# Side-chain requirements of a minibinder against a Psychroflexus YdhG-like protein

An arginine on a strand of the target, the YdhG-like domain-containing protein from Psychroflexus, stood out in the binding site, where it met both acidic and hydrophobic side chains of a 72-residue helical minibinder. None of the binders described here was made or assayed, and all structures and effects on binding are computational predictions.

Target sequence: MSNKTQPTKASVSDFLNQIENDTQKQDCIKLNHFFKKVSSKEPTLWGSVIIGYGDYHYKYKSGREGDWFQLGYSPRKAYTSLYVYHNTPENKKLLEKLGKFKMGKSCINIKYLEDIELSVLKEICLNSIQFLNETYTDE

Starting binder sequence: QEHLDDFDREERRYERDLRELLRLLAEAFARARTVEEAERAADRLQARYPAVPEMDAEEQIDALLIEVKARQ

Predicted complex (target, then binder):
Amino acid sequence: MSNKTQPTKASVSDFLNQIENDTQKQDCIKLNHFFKKVSSKEPTLWGSVIIGYGDYHYKYKSGREGDWFQLGYSPRKAYTSLYVYHNTPENKKLLEKLGKFKMGKSCINIKYLEDIELSVLKEICLNSIQFLNETYTDE
Amino acid sequence: QEHLDDFDREERRYERDLRELLRLLAEAFARARTVEEAERAADRLQARYPAVPEMDAEEQIDALLIEVKARQ
Repeated sequence: MSNKTQPTKASVSDFLNQIENDTQKQDCIKLNHFFKKVSSKEPTLWGSVIIGYGDYHYKYKSGREGDWFQLGYSPRKAYTSLYVYHNTPENKKLLEKLGKFKMGKSCINIKYLEDIELSVLKEICLNSIQFLNETYTDE
Repeated sequence: QEHLDDFDREERRYERDLRELLRLLAEAFARARTVEEAERAADRLQARYPAVPEMDAEEQIDALLIEVKARQ
């Protein structure tokens, strides 16, 4: 079974401009700049609501496989989801310094970007990229 | 208070939906006789819970599918 959510060629700039909540829009514009810098990748809209950076191919023990982004975020109705976390001992400790957030299954949910420390978020992102590159060195 | 609680309310909805989705997946996969039956059940269940991102269930679906394969 492959993922239903796939990368598109849709304009990320247009998507960002259509965000209705002005504070969330500005936070997402700042996140776009932040993720471009941390990842050295250009943004891609995955599905209709997820802005992703980089990609990797995963293959699980059951034989399930697919392509996914390395880092990303999604503006939700009442919060912004950050897809930046892989469960490593280093990242667990960094969460204690990150600021104000709620933890989802595979994401960090924030109300406002100002509620978290970007320097800590950068460390989490770099650790996660390294984890993915080491785990999924598929050629 | 609606504006103070909307982050908390939407996060609690996500948590509740995730918990229910994972429980229903486990029940459906326990009854499934084939991988195809299990994957159809996963698709239907994920469609019921759009607040739960697709990849949040993927690790559990992987683990449960291993069990279905072992008895298929």

The arginine, R64, formed salt bridges with binder E39 in helix 2 and E58 in helix 3, and lay against binder I61 and L65. Helix 3 also reached the target's N-terminus and its stretch from Y58 to S62, while helix 1 faced the target around Y79 and from K102 to K111. Each design carried a mutation of the best binder so far, called the template, and was compared with it.

## 1. D56Y

Upon the D56Y mutation in helix 3, the complex was predicted to form less readily. The aspartate had rested against target K105 and hydrogen-bonded to target S106. Tyrosine touched S106 and Y83 but made no such bond, and binder Y14 lost its hold on target G104 and K105. A small, acidic hydrogen-bond acceptor probably suited this lysine-bearing loop better than a ring.

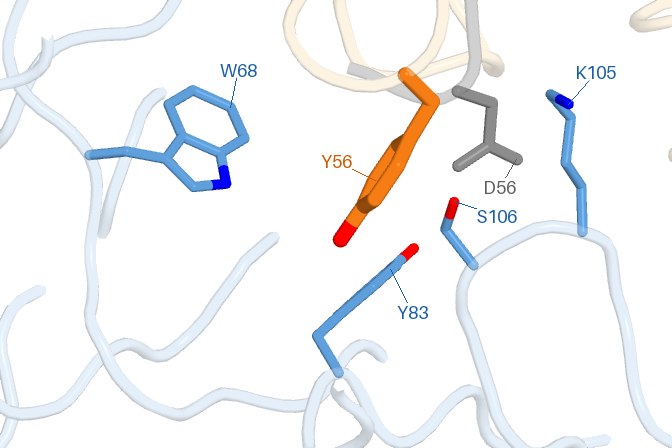
D56Y near target W68, Y83, K105 and S106, with the old side chain in gray, the new one in orange and target residues in blue. The close-ups each come from a single predicted structure, whose polar contacts are dashed; the description keeps to bonds found in a majority of the models.

## 2. E15Q

The E15Q mutant was expected to bind more avidly than the template. The glutamate in helix 1 had made no lasting contact with the target, whereas glutamine hydrogen-bonded to the backbone of target M103. An amide can donate a hydrogen bond, as an ionized carboxylate cannot, which may explain the gain. This design became the template.

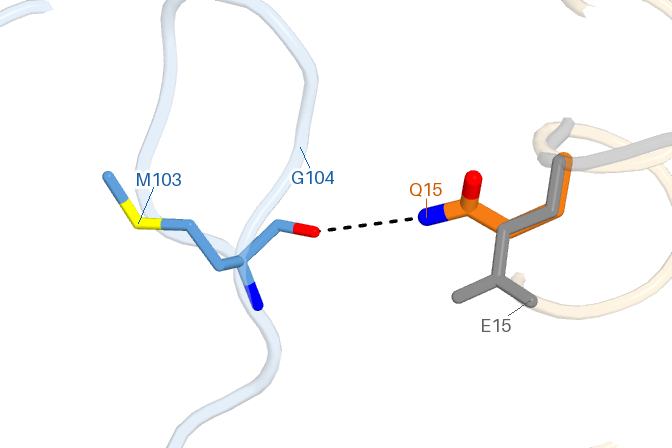
E15Q beside target M103 and G104.

## 3. A51D

Once A51D was made, in the loop before helix 3, the modelled binder gripped the target more tightly. Alanine had not engaged the target, and aspartate only grazed target R76, but binder E58 gained packing and a hydrogen bond with target Y58. A negative charge near the arginine may have helped, as may the altered seating of helix 3. The template now carried E15Q/A51D.

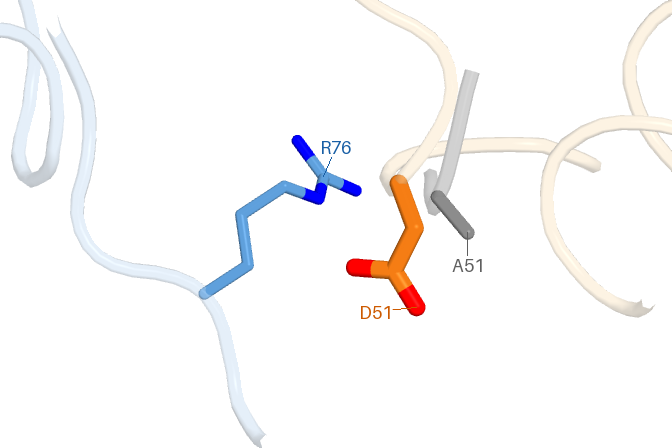
A51D and target R76.

## 4. M55A

The predicted effect of M55A was to reduce binding. Methionine in helix 3 had lain against the aromatic target residues Y58 and W68, and alanine reached only W68. The salt bridge from binder E39 to target R64 was among the other losses, although a new one joined binder E59 to target K105. The long, flexible side chain probably filled space that a methyl group left empty.

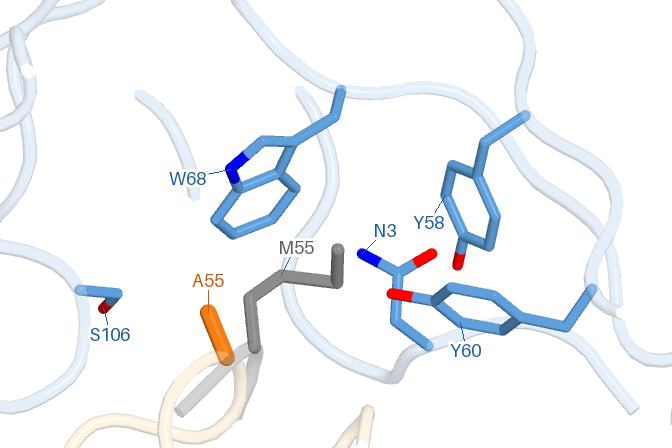
M55A among target N3, Y58, Y60, W68 and S106.

## 5. P53G

The P53G variant's computed grip was far looser than the template's. Proline, in the loop before helix 3, had sat against target Y83. Glycine kept no consistent contact, and binder E58 parted from target Y58. Exchanging the most constrained residue for the most flexible plausibly both removed a packing surface and loosened the loop that positioned the helix.

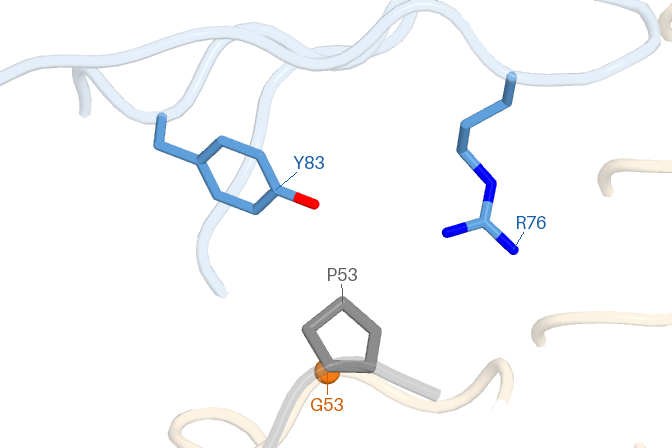
P53G with target R76 and Y83.

## 6. F7L

Upon the F7L mutation in helix 1, the complex was expected to form much less readily. Leucine touched the same target residues as phenylalanine: Y79, K102, N109, I110 and K111. Nearby, binder Q15 lost its bond to target M103 and binder E11 its packing against target N109, while binder D6 gained a salt bridge to target K111. The unchanged neighbours of position 7 did not explain so large a loss, though a flat ring may fill this site more closely than a branched chain.

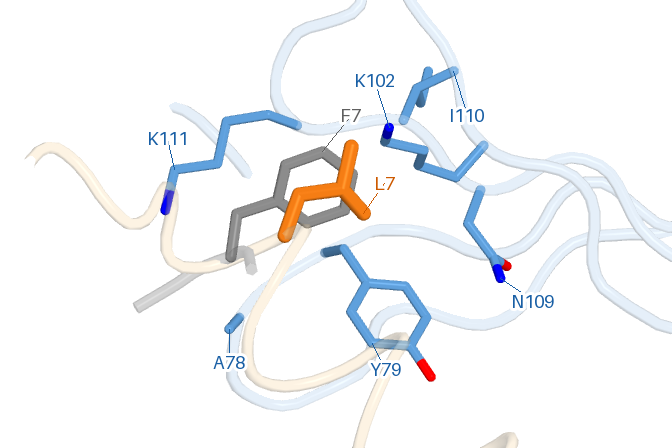
F7L surrounded by target A78, Y79, K102, N109, I110 and K111.

## 7. E54I

The E54I mutant was predicted to bind about as well as the template, which was retained. Glutamate in helix 3 had lain along target N3 and K4 and hydrogen-bonded to the K4 backbone and to both backbone and side chain of T5. Isoleucine gave up these bonds and settled against target N3, T5 and W68. The new nonpolar contact apparently offset the lost polar ones.

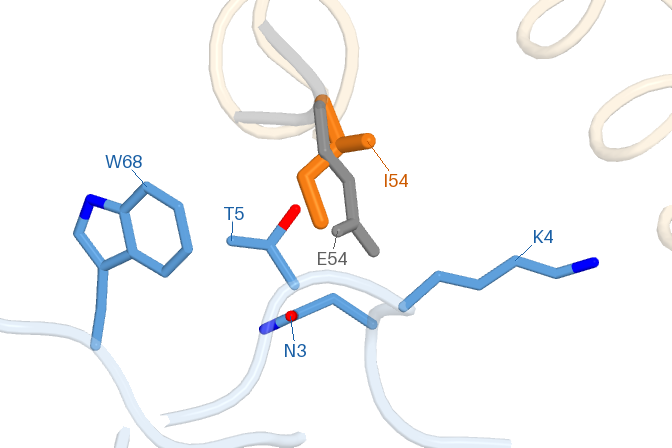
E54I near target N3, K4, T5 and W68.

## 8. D62Y

With D62Y in helix 3, the modelled binder held the target far more loosely. Aspartate had touched target Y60 and hydrogen-bonded to the backbone and side chain of target S62. Tyrosine kept only the Y60 contact, and binder I66 came away from target K61 and S62. The bulky ring may have held the helix off this loop, besides failing to bond to it.

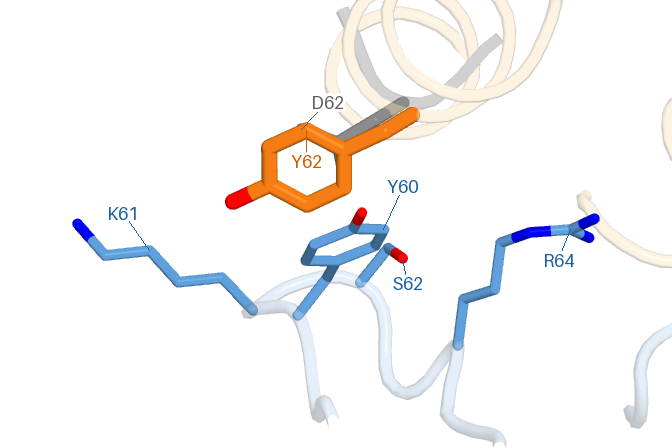
D62Y facing target Y60, K61, S62 and R64.

## 9. Y14I

Y14I did essentially nothing to predicted binding and was not carried forward. Tyrosine in helix 1 had rested against target G104 and hydrogen-bonded to the K105 backbone. Isoleucine instead met target R76 and Y79. Binder E10 gained a bond to the backbone of target A78, while binder Q15 lost its bond to target M103. Contacts on one side of the helix seemed to compensate for losses on the other.

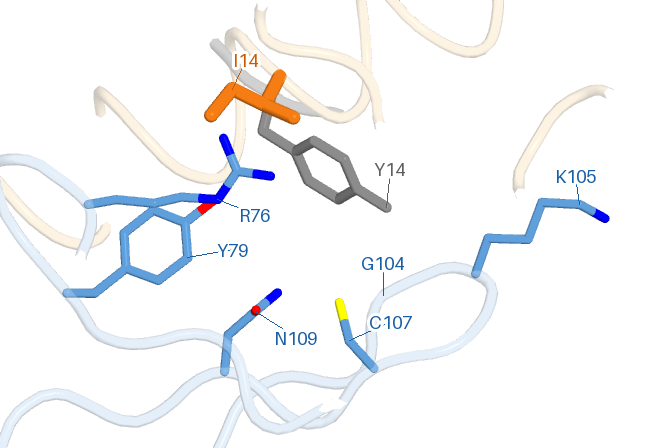
Y14I with target R76, Y79, G104, K105, C107 and N109.

## 10. D62S

The computed grip of the D62S variant was about the same as before, and the template stood. Like aspartate, the binder's new serine touched target Y60 and hydrogen-bonded to the side chain of target S62, though the bond to that residue's backbone was lost. Taken with D62Y, this suggested that small size and hydrogen bonding mattered more here than charge.

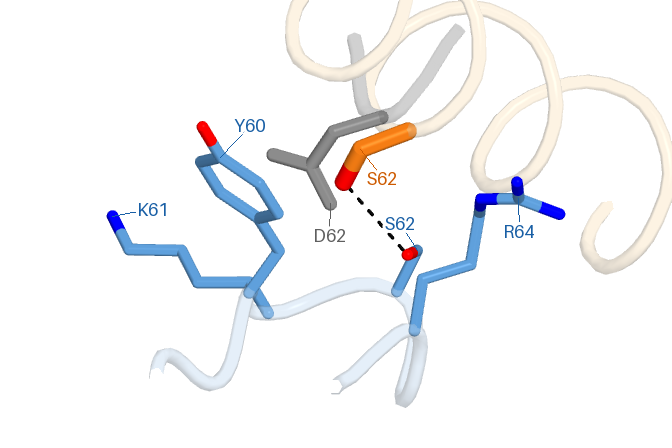
D62S facing target Y60, K61, S62 and R64.

## 11. E10R

Upon the E10R mutation in helix 1, the complex was predicted to form far less readily. In the template, glutamate lay against target K77, A78 and Y79. Arginine kept these neighbours but brought its positive charge close to that of K77. Repulsion was the likely cause, and a new bond from binder D56 to the backbone of target S106 did not make up the loss.

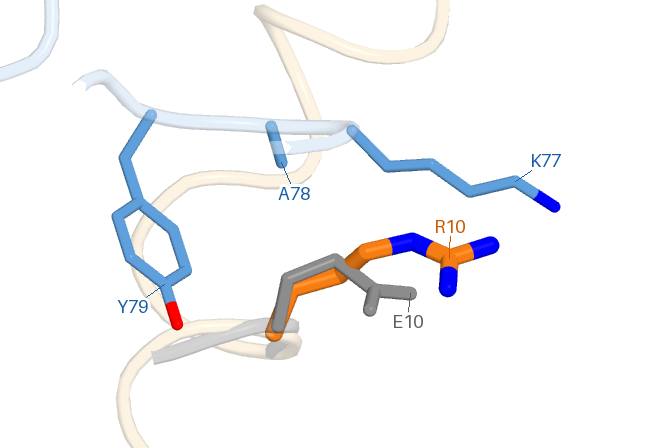
E10R alongside target K77, A78 and Y79.

## 12. L65F

The L65F mutant was expected to bind less avidly than the template. Leucine in helix 3 had touched target S62 and R64, whereas phenylalanine touched only R64. Binder E39 also lost its salt bridge to that arginine, and binder E58 its packing against target Y58. The larger ring probably disturbed the arrangement around R64.

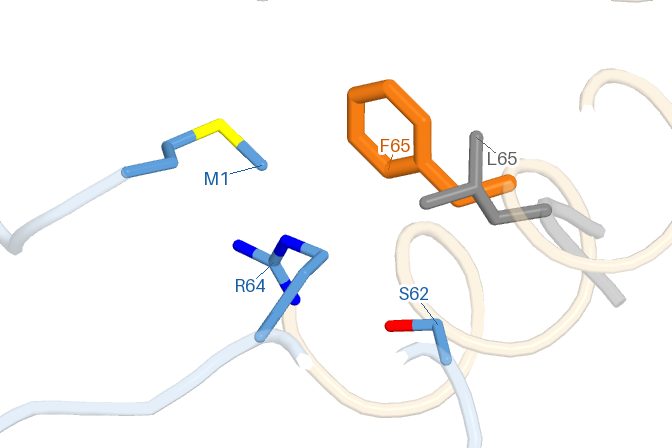
L65F near target M1, S62 and R64.

## 13. Y14F

Once Y14F was made, the modelled grip on the target loosened. Without the hydroxyl, the hydrogen bond to the backbone of target K105 disappeared, as did the contact with G104, and the ring merely brushed target Y79. Binder Q15 again lost its bond to target M103. Since isoleucine had been tolerated, the hydroxyl was not indispensable; phenylalanine seemingly lost the old contacts without finding adequate replacements.

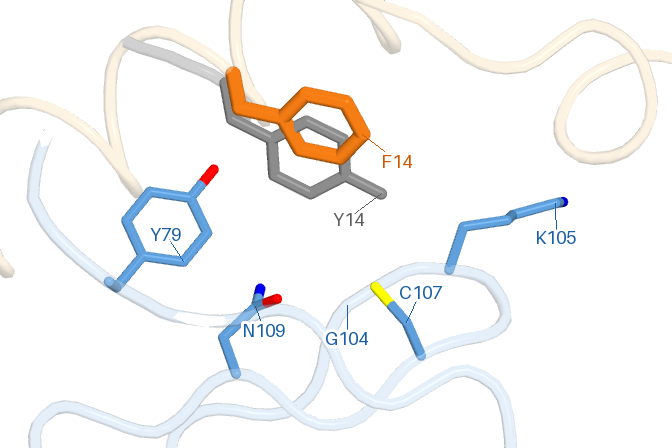
Y14F with target Y79, G104, K105, C107 and N109.

## 14. E58Y

The E58Y mutation in helix 3 reduced predicted binding. Glutamate had formed a salt bridge with target R64, touched target Y60, and both packed and hydrogen-bonded with target Y58. The new tyrosine lay against R64 and turned to target N3, with which it hydrogen-bonded. Binder E39 also lost its bridge to R64, and binder M55 moved from target Y58 to Y83. Leaving the arginine without its acidic partners probably outweighed the new contacts.

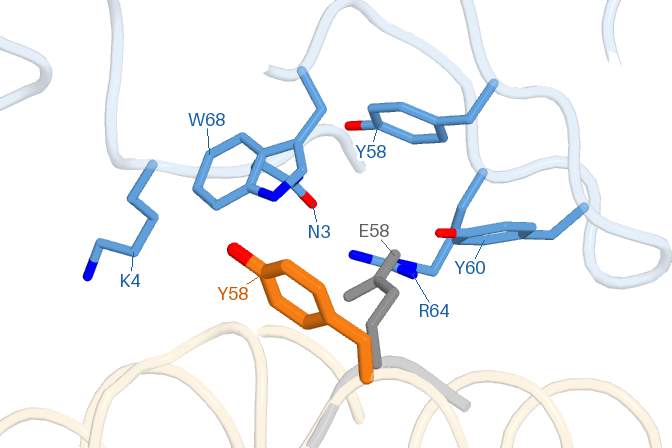
E58Y among target N3, K4, Y58, Y60, R64 and W68.

## 15. E59R

The E59R variant's predicted grip was neither appreciably tighter nor looser, so the template was unchanged. Both glutamate and arginine at this helix 3 position rested against target Y60, and arginine added a hydrogen bond to target Y136. Tolerance of a charge reversal suggested that charge mattered little here, and the extra bond brought no evident benefit.

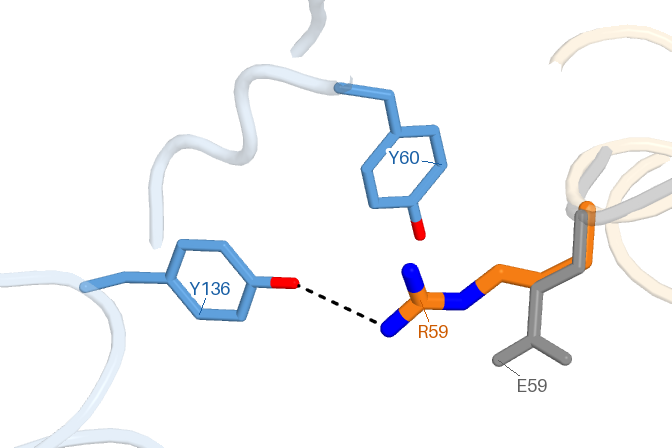
E59R with target Y60 and Y136.

## 16. E10K

Upon the E10K mutation, the complex was expected to form much less readily. Lysine kept the glutamate's contacts with target K77, A78 and Y79, and binder D6 gained one with A78. Both basic replacements had thus fared poorly with the same neighbours. This pointed to charge as the cause, since the target loop carries R76 and K77 and should prefer an acidic partner.

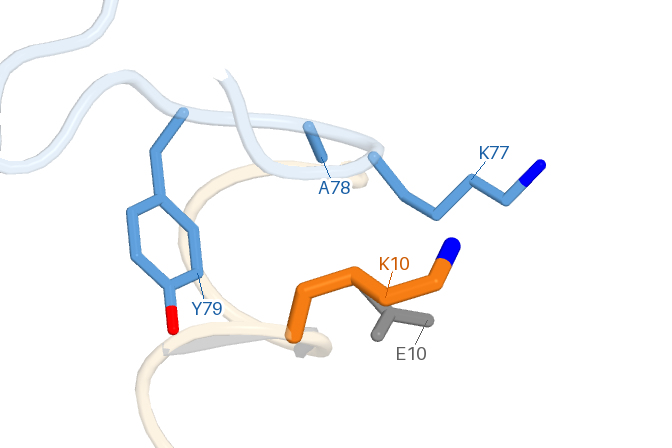
E10K alongside target K77, A78 and Y79.

## 17. E11N

The E11N mutant was predicted to bind much as the template did and was not adopted. Glutamate in helix 1 had lain against target K102 and N109 and hydrogen-bonded to N109. The shorter asparagine kept that bond and the K102 contact, losing only the packing against N109. The negative charge therefore appeared dispensable despite the neighbouring lysine.

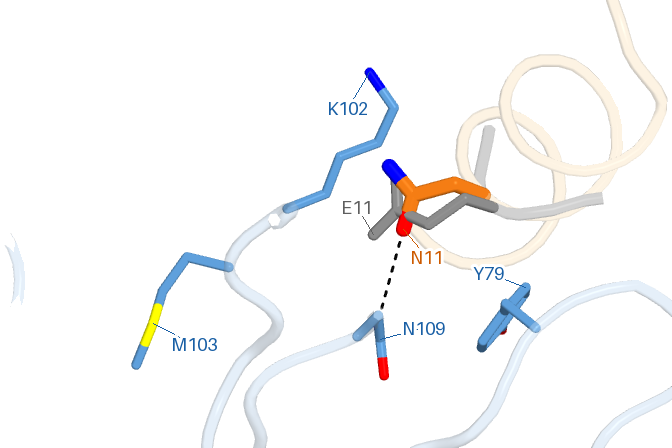
E11N near target Y79, K102, M103 and N109.

## 18. E11F

With E11F in place, the modelled binder gripped the target more tightly. Phenylalanine gave up the hydrogen bond to target N109 and spread across target K102, M103 and G104. Binder D56 gained a bond to the backbone of target S106, while binder Q15 lost its bond to M103 and binder E58 its contacts with target Y58. Covering the loop with a nonpolar ring apparently outweighed these losses. The template became E11F/E15Q/A51D.

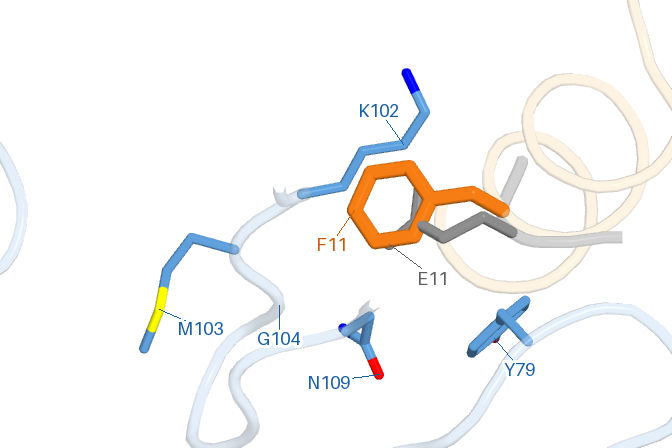
E11F with target Y79, K102, M103, G104 and N109.

## 19. F11Y

Relative to the new template, F11Y reduced predicted binding. Tyrosine kept the contacts with target K102 and M103 and added a hydrogen bond to the M103 backbone, but no longer touched G104. Accommodating the hydroxyl may have shifted the ring and cost more in packing and desolvation than the bond returned.

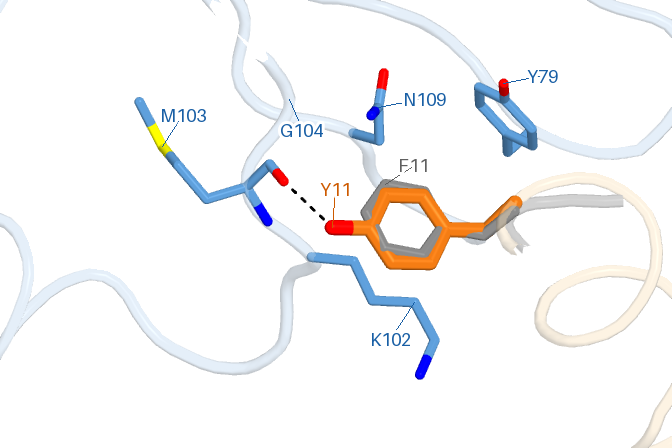
F11Y with target Y79, K102, M103, G104 and N109.

## What the target favored

The best design was E11F/E15Q/A51D. It was predicted to bind far better than the starting binder, with a confidently modelled interface. In this complex, binder D51 hydrogen-bonded to target R76 through its own backbone, and binder D43 formed a salt bridge with target K4. Q15 no longer bonded to target M103, so its contribution alongside F11 remained uncertain.

Final binder sequence: QEHLDDFDREFRRYQRDLRELLRLLAEAFARARTVEEAERAADRLQARYPDVPEMDAEEQIDALLIEVKARQ

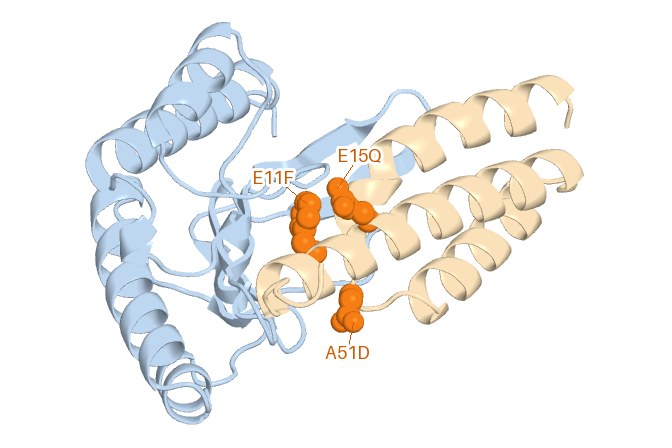
The final complex, with the target in pale blue, the binder in pale orange and the side chains that differ from the start as orange spheres.

Along binder helix 1, the predictions favored phenylalanine at position 7, between target Y79 and the K102 to K111 stretch, and at position 11, over target K102 to G104. Position 10 called for an acid beside target K77. Position 14 accepted tyrosine or isoleucine, each with different partners, and glutamine had been preferred to glutamate at 15.

In the binder's loop and helix 3, they favored aspartate at 51, proline at 53 against target Y83, and methionine at 55 against target Y58 and W68. Aspartate at 56 suited target K105 and S106, while glutamate at 58 and leucine at 65 suited target R64. Position 62 needed a small hydrogen-bonding residue, aspartate or serine, and positions 54 and 59 tolerated the changes tried.

The predictions argued most strongly against a positive charge at binder position 10, leucine at 7, glycine at 53 and a bulky ring at 62. They also disfavored alanine at 55, phenylalanine at 14, tyrosine in place of phenylalanine at 11, and the aromatic replacements at 56, 58 and 65.